An arginine stands out from one of the strands of this target, a bacterial acyltransferase, with a glutamate two residues along on the same face. The starting design, a 94-residue minibinder, pairs its first strand with that strand and its sixth with a neighboring one. All structures and binding effects described here are computed predictions, and none has been measured in a laboratory.

Target sequence: MFGDKVRIYPGMRTETQNGGKIIIGDNVSIGQNFHAVAVQNKLKIGSNVTISGNVFISNCDHTFNEENLLALEQPLIVKDTCIEDYCFIGYGAVILAGTHLGKHCVVGANSVVRGDFPDNTLLAGSPAKVLKKFETENKKWVKVQEV

Starting design: NPIELDMRPDEDDQLLVQVLVDGVPAKIDGVSEYIKIVEEPQTYTGTDADGNDVEVKISVDDDLKVSIEVEVDGNTHEIEFKASKKYLPRRQLN

Each mutant is built on the working design, the best so far, and compared with it. Swaps are always in the binder.

## Mutant 1

Q: How does swapping I to H at position 3 affect affinity for the target?

A: Predicted affinity decreases. Binder I3, in the first strand, makes a backbone hydrogen bond with target T16, and with histidine the model cannot place the binder reliably. Histidine could make the same bond, so the cost may lie in losing a branched side chain that favors strand shape.

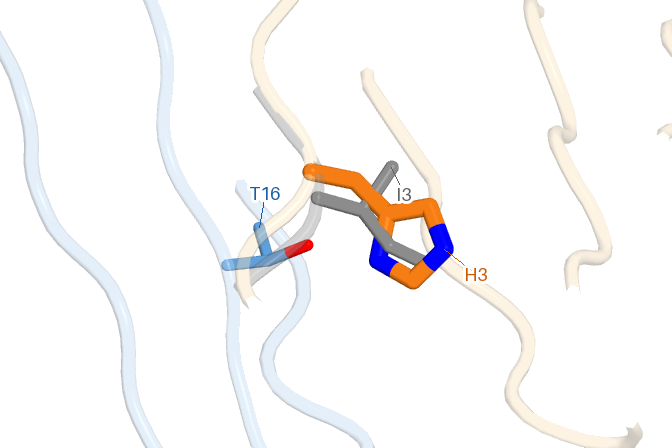
I to H at position 3 beside target T16, with the old side chain gray, the new one orange and the target blue. In every panel, a dashed line is a polar contact in that particular model; a bond that most other predictions lack is treated as absent in the text.

## Mutant 2

Q: Where does a mutant with P to S at position 2 and D to E at position 6 land relative to the working design?

A: About on par, by prediction. Binder P2 rests against target E15, whereas serine hydrogen-bonds to it. Binder D6 lies against target R13, and the longer glutamate adds a salt bridge. Exposed polar contacts compete with water, which may be why they bring no net gain. Neither swap is kept.

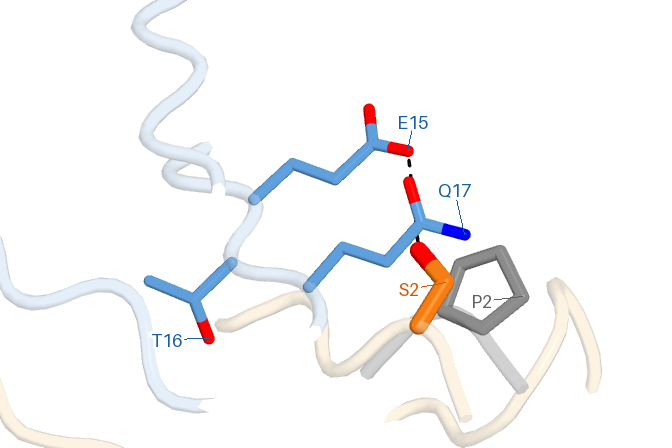
P to S at position 2, with target E15, T16 and Q17.

## Mutant 3

Q: Would E to W at position 4 with E to N at position 80 be a step backward?

A: Yes, modelled binding worsens. Binder E4 forms a salt bridge with target R13 while sitting near the like-charged E15, and binder E80 pairs its backbone with target I22 and I24. The mutant has no dependable docked structure. Tryptophan may suit that charged patch poorly, or asparagine may weaken the sixth strand.

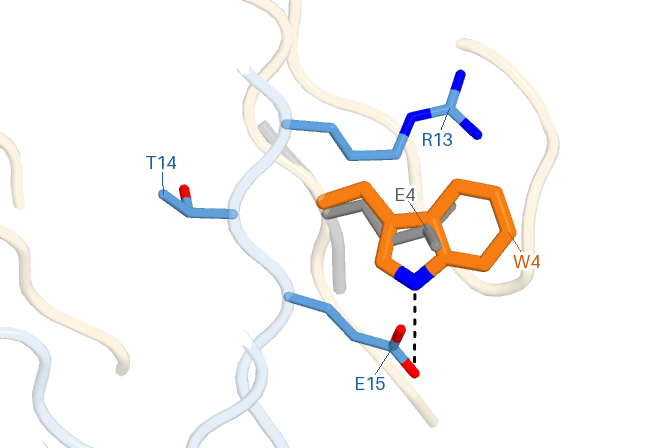
E to W at position 4, with target R13, T14 and E15.

## Mutant 4

Q: What does I to L at position 79 do to binding?

A: It strengthens predicted binding. Both side chains, in the binder's sixth strand, nestle against target T14 and I22. Elsewhere, binder F81 and K82 lose contact with target V6, so the contacts do not explain the gain. Leucine branches farther from the backbone and may simply fit better. This becomes the working design.

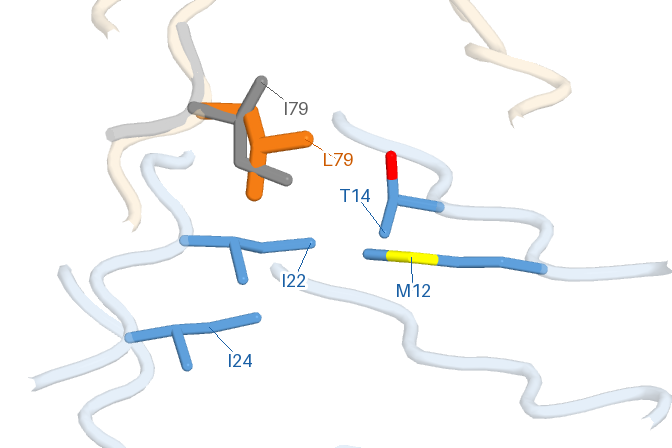
I to L at position 79, with target M12, T14, I22 and I24.

## Mutant 5

Q: How is affinity affected by I to F at position 3 together with F to L at position 81?

A: Computed affinity decreases. Binder I3 pairs with the backbone of target T16, and binder F81 covers target I8 and I24. After the swaps, no reliable binding arrangement emerges. Leucine may underfill that hydrophobic patch, or position 3 may take a ring poorly, as histidine suggested.

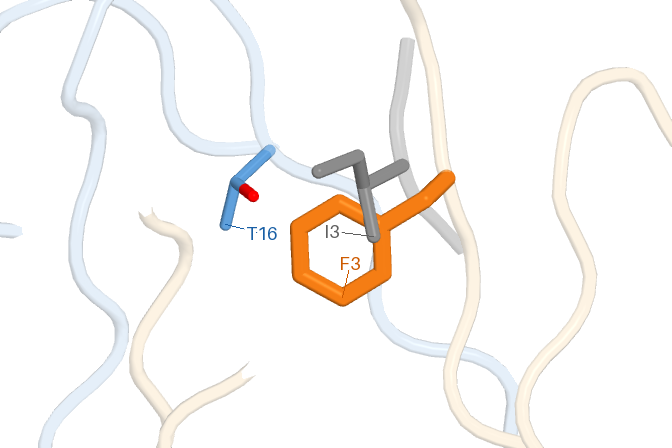
I to F at position 3, beside target T16.

## Mutant 6

Q: Where do L to K at position 5 and E to R at position 78 put the binder relative to the working design?

A: Far below it in the predictions. Binder L5 pairs with the backbone of target T14. Binder E78 pairs with target I22 and forms a salt bridge with target K21. The mutant's placement is too uncertain to read contacts from. Arginine would bring like charge near that lysine, though the new charge at position 5 could also be responsible.

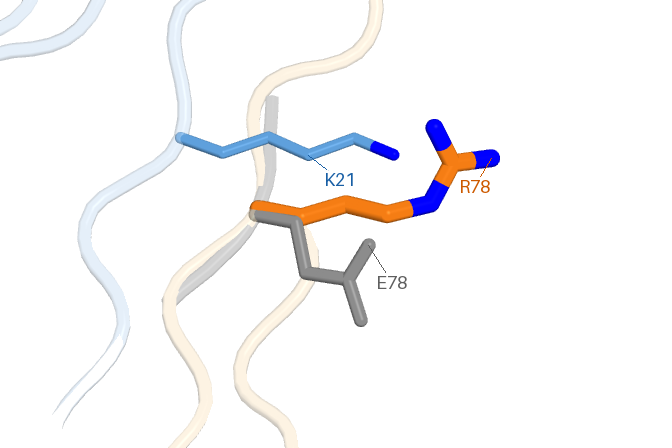
E to R at position 78, beside target K21.

## Mutant 7

Q: Would L to V at position 15 with L to I at position 79 set the binder back?

A: Yes, predicted binding worsens sharply. Binder L15, in the second strand, touches target I8, and binder L79 touches target T14 and I22. The mutant does not dock convincingly. Isoleucine at 79 undoes an earlier gain, and the shorter valine may add to the loss by reaching less far.

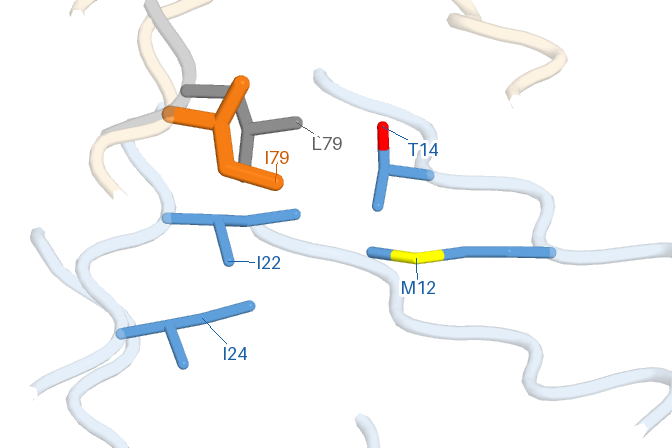
L to I at position 79, with target M12, T14, I22 and I24.

## Mutant 8

Q: What do E to Q at position 4 and D to K at position 13 do to binding?

A: They greatly strengthen modelled binding. Binder E4 lies against target R13 and E15, close to the latter's negative charge. Glutamine keeps both contacts and replaces likely repulsion with a hydrogen bond to E15. Binder D13 has no stable partner, whereas lysine reaches target V6. Binder L79 also gains target M12, although the salt bridge from binder E78 to target K21 is among the contacts lost. The swaps share the credit, and both enter the working design.

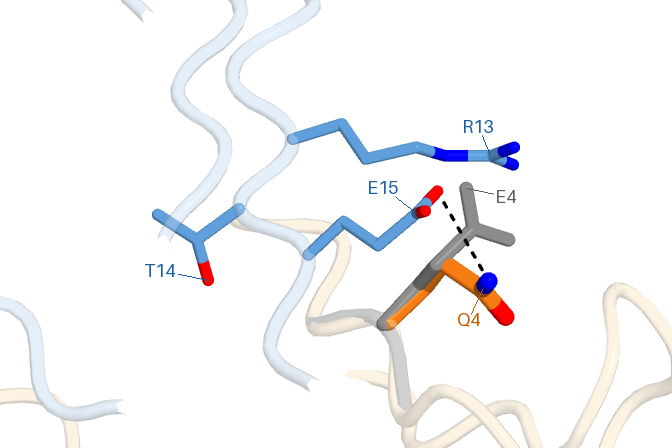
E to Q at position 4, with target R13, T14 and E15.

## Mutant 9

Q: How does affinity respond to M to F at position 7 plus L to H at position 15?

A: Predicted affinity decreases steeply. Phenylalanine retains binder M7's backbone bond and packing with target M12, and histidine still touches target I8. Binder Y87 loses target R7, but the contacts hardly explain so large a drop. A rigid ring may fit poorly at 7, or a polar one at 15.

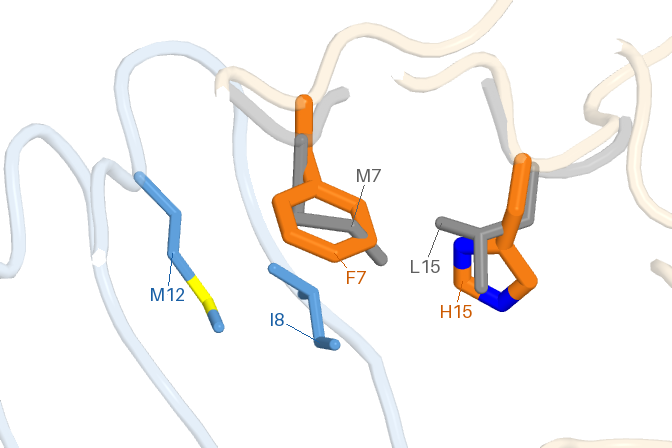
M to F at position 7 and L to H at position 15, with target I8 and M12.

## Mutant 10

Q: Where does a mutant with R to N at position 8 and V to T at position 38 stand against the working design?

A: Above it, as computed. Binder R8 only grazes target P10, while the compact asparagine hydrogen-bonds to the backbone of target G11. Position 38, in a loop, makes no lasting target contact either way. Binder K13 gains target M1, G3 and D4, while binder L15 leaves target I8 and binder Y87 leaves target R7. The new contacts may explain the gain, though neither swap is tested alone. Both carry forward.

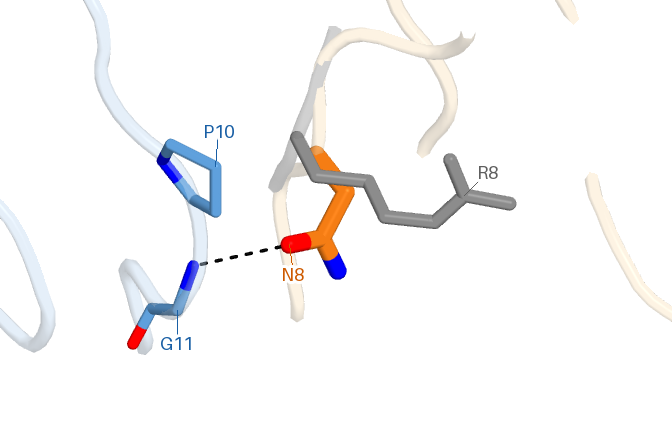
R to N at position 8, with target P10 and G11.

## Mutant 11

Q: Would P to S at position 2 with L to Q at position 20 be a step backward?

A: Yes, predicted binding worsens. Serine again hydrogen-bonds to target E15 and keeps proline's contact with target Q17. Position 20 only brushes target R13, before and after. Binder Q4, P9 and K13 lose contact with target R13, Y9 and M1, respectively. The serine belonged to a neutral pair earlier, so suspicion leans toward glutamine, without proof.

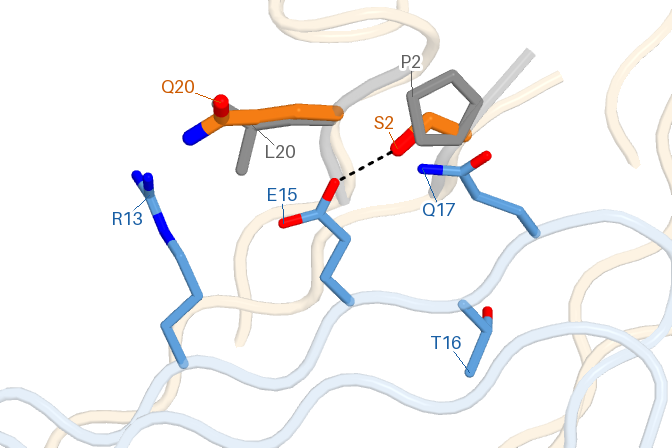
P to S at position 2 and L to Q at position 20, with target R13, E15, T16 and Q17.

## Mutant 12

Q: What does V to W at position 60 do to binding?

A: It greatly weakens modelled binding. Binder V60, in the fourth strand, touches target F2, while tryptophan finds no steady partner. Binder K13 also loses target M1, G3 and D4, and contacts regained elsewhere do not compensate. The large ring probably crowds the space that receives F2, displacing the target's N-terminal segment.

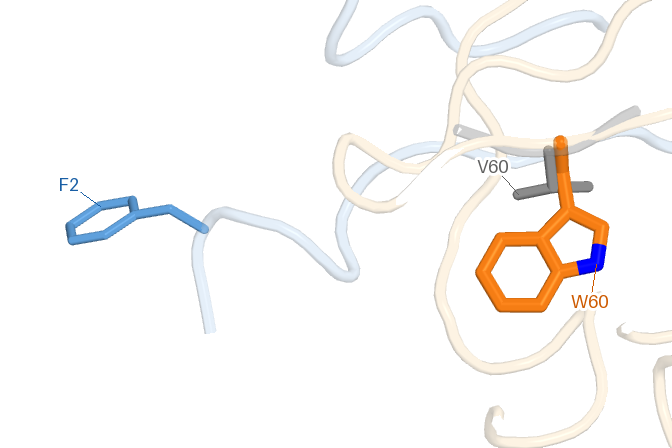
V to W at position 60, beside target F2.

## Mutant 13

Q: What is the effect on affinity of K to L at position 13 with L to E at position 15?

A: Computed affinity decreases heavily. Binder K13 holds target M1, G3 and D4, with a salt bridge to D4, and leucine keeps none of this. Binder L15 sits against target F2 and V6, but glutamate merely skims target I8. The binder shifts, and its I37 and E39 lose target F2. Removing a charge pair and putting charge on a hydrophobic surface could both contribute.

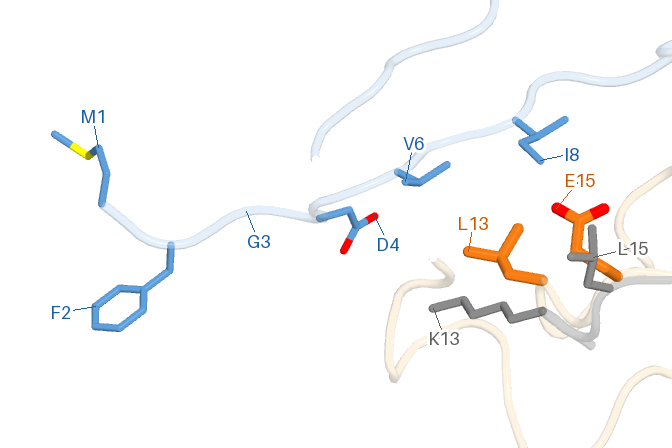
K to L at position 13 and L to E at position 15, with target M1, F2, G3, D4, V6 and I8.

## Mutant 14

Q: Where does L to M at position 15 leave the binder relative to the working design?

A: Far below it, by prediction. Methionine touches target I8 in place of leucine's partners, F2 and V6. The binder shifts, and its K13 lets go of target M1, G3 and D4. This lone swap suggests that hydrophobicity is not enough and that leucine's shape helps seat the target's N-terminal segment.

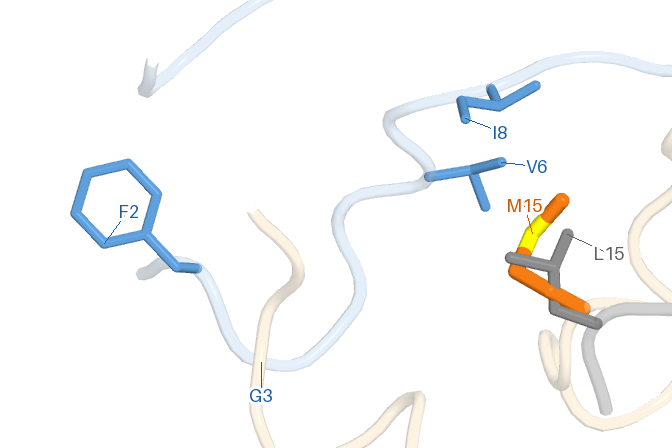
L to M at position 15, with target F2, G3, V6 and I8.

## Mutant 15

Q: Would P to I at position 9 with E to I at position 78 cost the binder ground?

A: Yes, modelled binding worsens greatly. Binder P9 rests on target Y9 and P10, and isoleucine loses both. Position 78 keeps its backbone bonds to target G20 and I22 and its contact with target K21. Binder N8 loses its bond to target G11, and binder K13 loses target M1 and G3. Proline's rigidity may organize this region, although losing the negative charge at 78 could matter too.

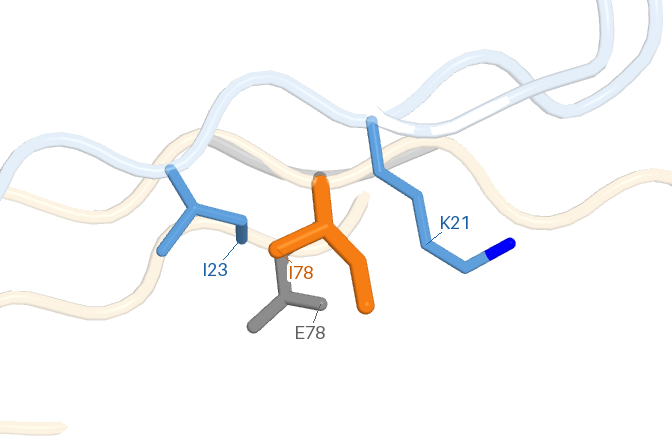
E to I at position 78, with target K21 and I23.

## Mutant 16

Q: What do L to M at position 15 and L to D at position 88 do to binding?

A: They weaken predicted binding. Methionine keeps target V6 but trades F2 for I8. Binder L88, in a loop, bonds to the backbone of target D4 and lies along target K5, V6 and R7, all of which aspartate gives up. Binder K13 loses its salt bridge to target D4. The drop is smaller than with methionine alone, which the contacts do not explain.

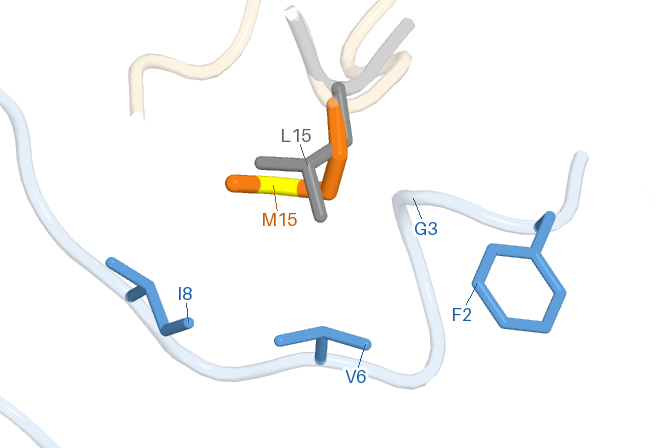
L to M at position 15, with target F2, G3, V6 and I8.

## Mutant 17

Q: How does affinity change with E to R at position 78 and L to A at position 79?

A: Predicted affinity decreases sharply. Binder E78 pairs with target G20 and I22 and touches target K21, while binder L79 fits against target M12, T14 and I22. The model finds no trustworthy position for the mutant. Alanine probably leaves a hollow, and arginine again would face a lysine, but their effects cannot be separated.

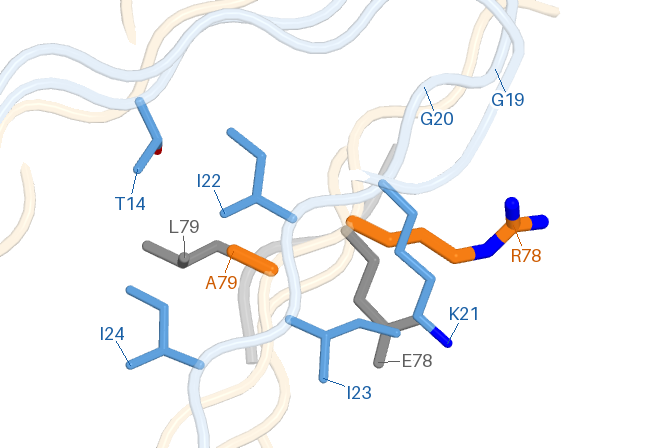
E to R at position 78 and L to A at position 79, with target T14 and G19 through I24.

## Mutant 18

Q: Where does a mutant with D to R at position 6 and K to E at position 13 land relative to the working design?

A: Far below it, as modelled. Binder D6 forms a salt bridge with target R13, and binder K13 forms one with target D4. Both vanish, leaving arginine in faint contact with target M12 and glutamate with target R7. Binder E39 also loses target F2 and K5. Each reversal probably turns attraction into repulsion.

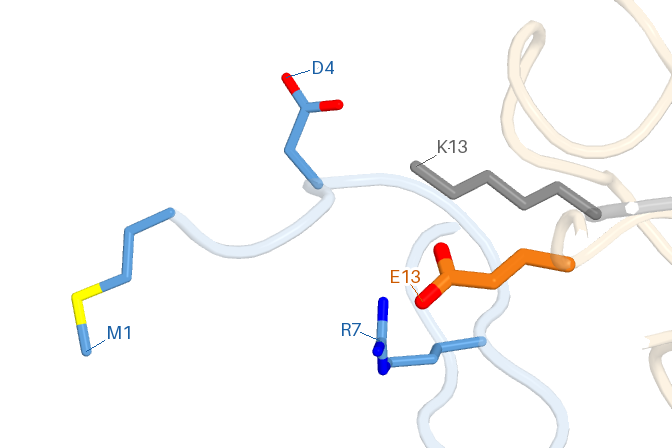
K to E at position 13, with target M1, D4 and R7.

## The final design

Mutant 10 is the best overall, with a confidently modelled interface and far better predicted binding than the start. It carries E to Q at position 4, R to N at position 8, D to K at position 13, V to T at position 38 and I to L at position 79.

Final sequence: NPIQLDMNPDEDKQLLVQVLVDGVPAKIDGVSEYIKITEEPQTYTGTDADGNDVEVKISVDDDLKVSIEVEVDGNTHELEFKASKKYLPRRQLN

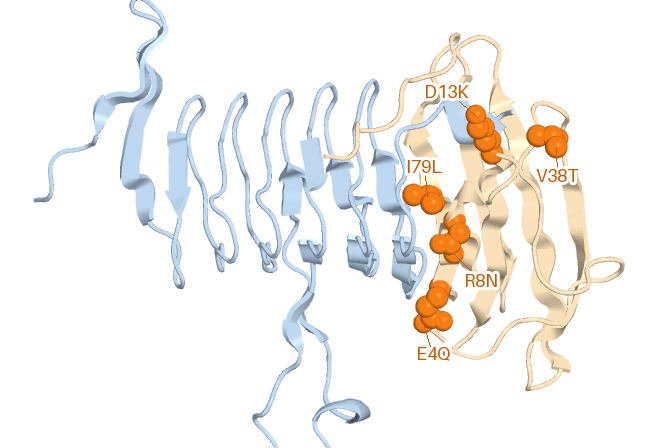
The final complex, with the target pale blue, the binder pale orange and the side chains that differ from the start as orange spheres.

## What the target wants

The predictions favor two paired strands, with binder positions 3, 5 and 7 bonding to the backbone of target T16, T14 and M12, and positions 78 and 80 to target G20, I22 and I24. Leucine is preferred to isoleucine at 79, against target M12, T14 and I22, with binder F81 covering target V6 and I8.

Target F2 is received by binder L15, I37, E39, V60, V66 and A83, and binder L88 lies along the residues that follow. The clearest preferences here are leucine at 15 and a small hydrophobic side chain at 60.

Among polar contacts, the favored design has neutral glutamine at 4 beside target E15, an acid at 6 for target R13, asparagine at 8 for target G11 and lysine at 13 for target D4. These were tested only in pairs, as was proline at 9, which rests on target Y9 and P10.

The predictions argue against histidine at 3, methionine at 15 and tryptophan at 60. Less directly, they discourage shrinking position 79 or placing like charges opposite target D4, R13 and K21.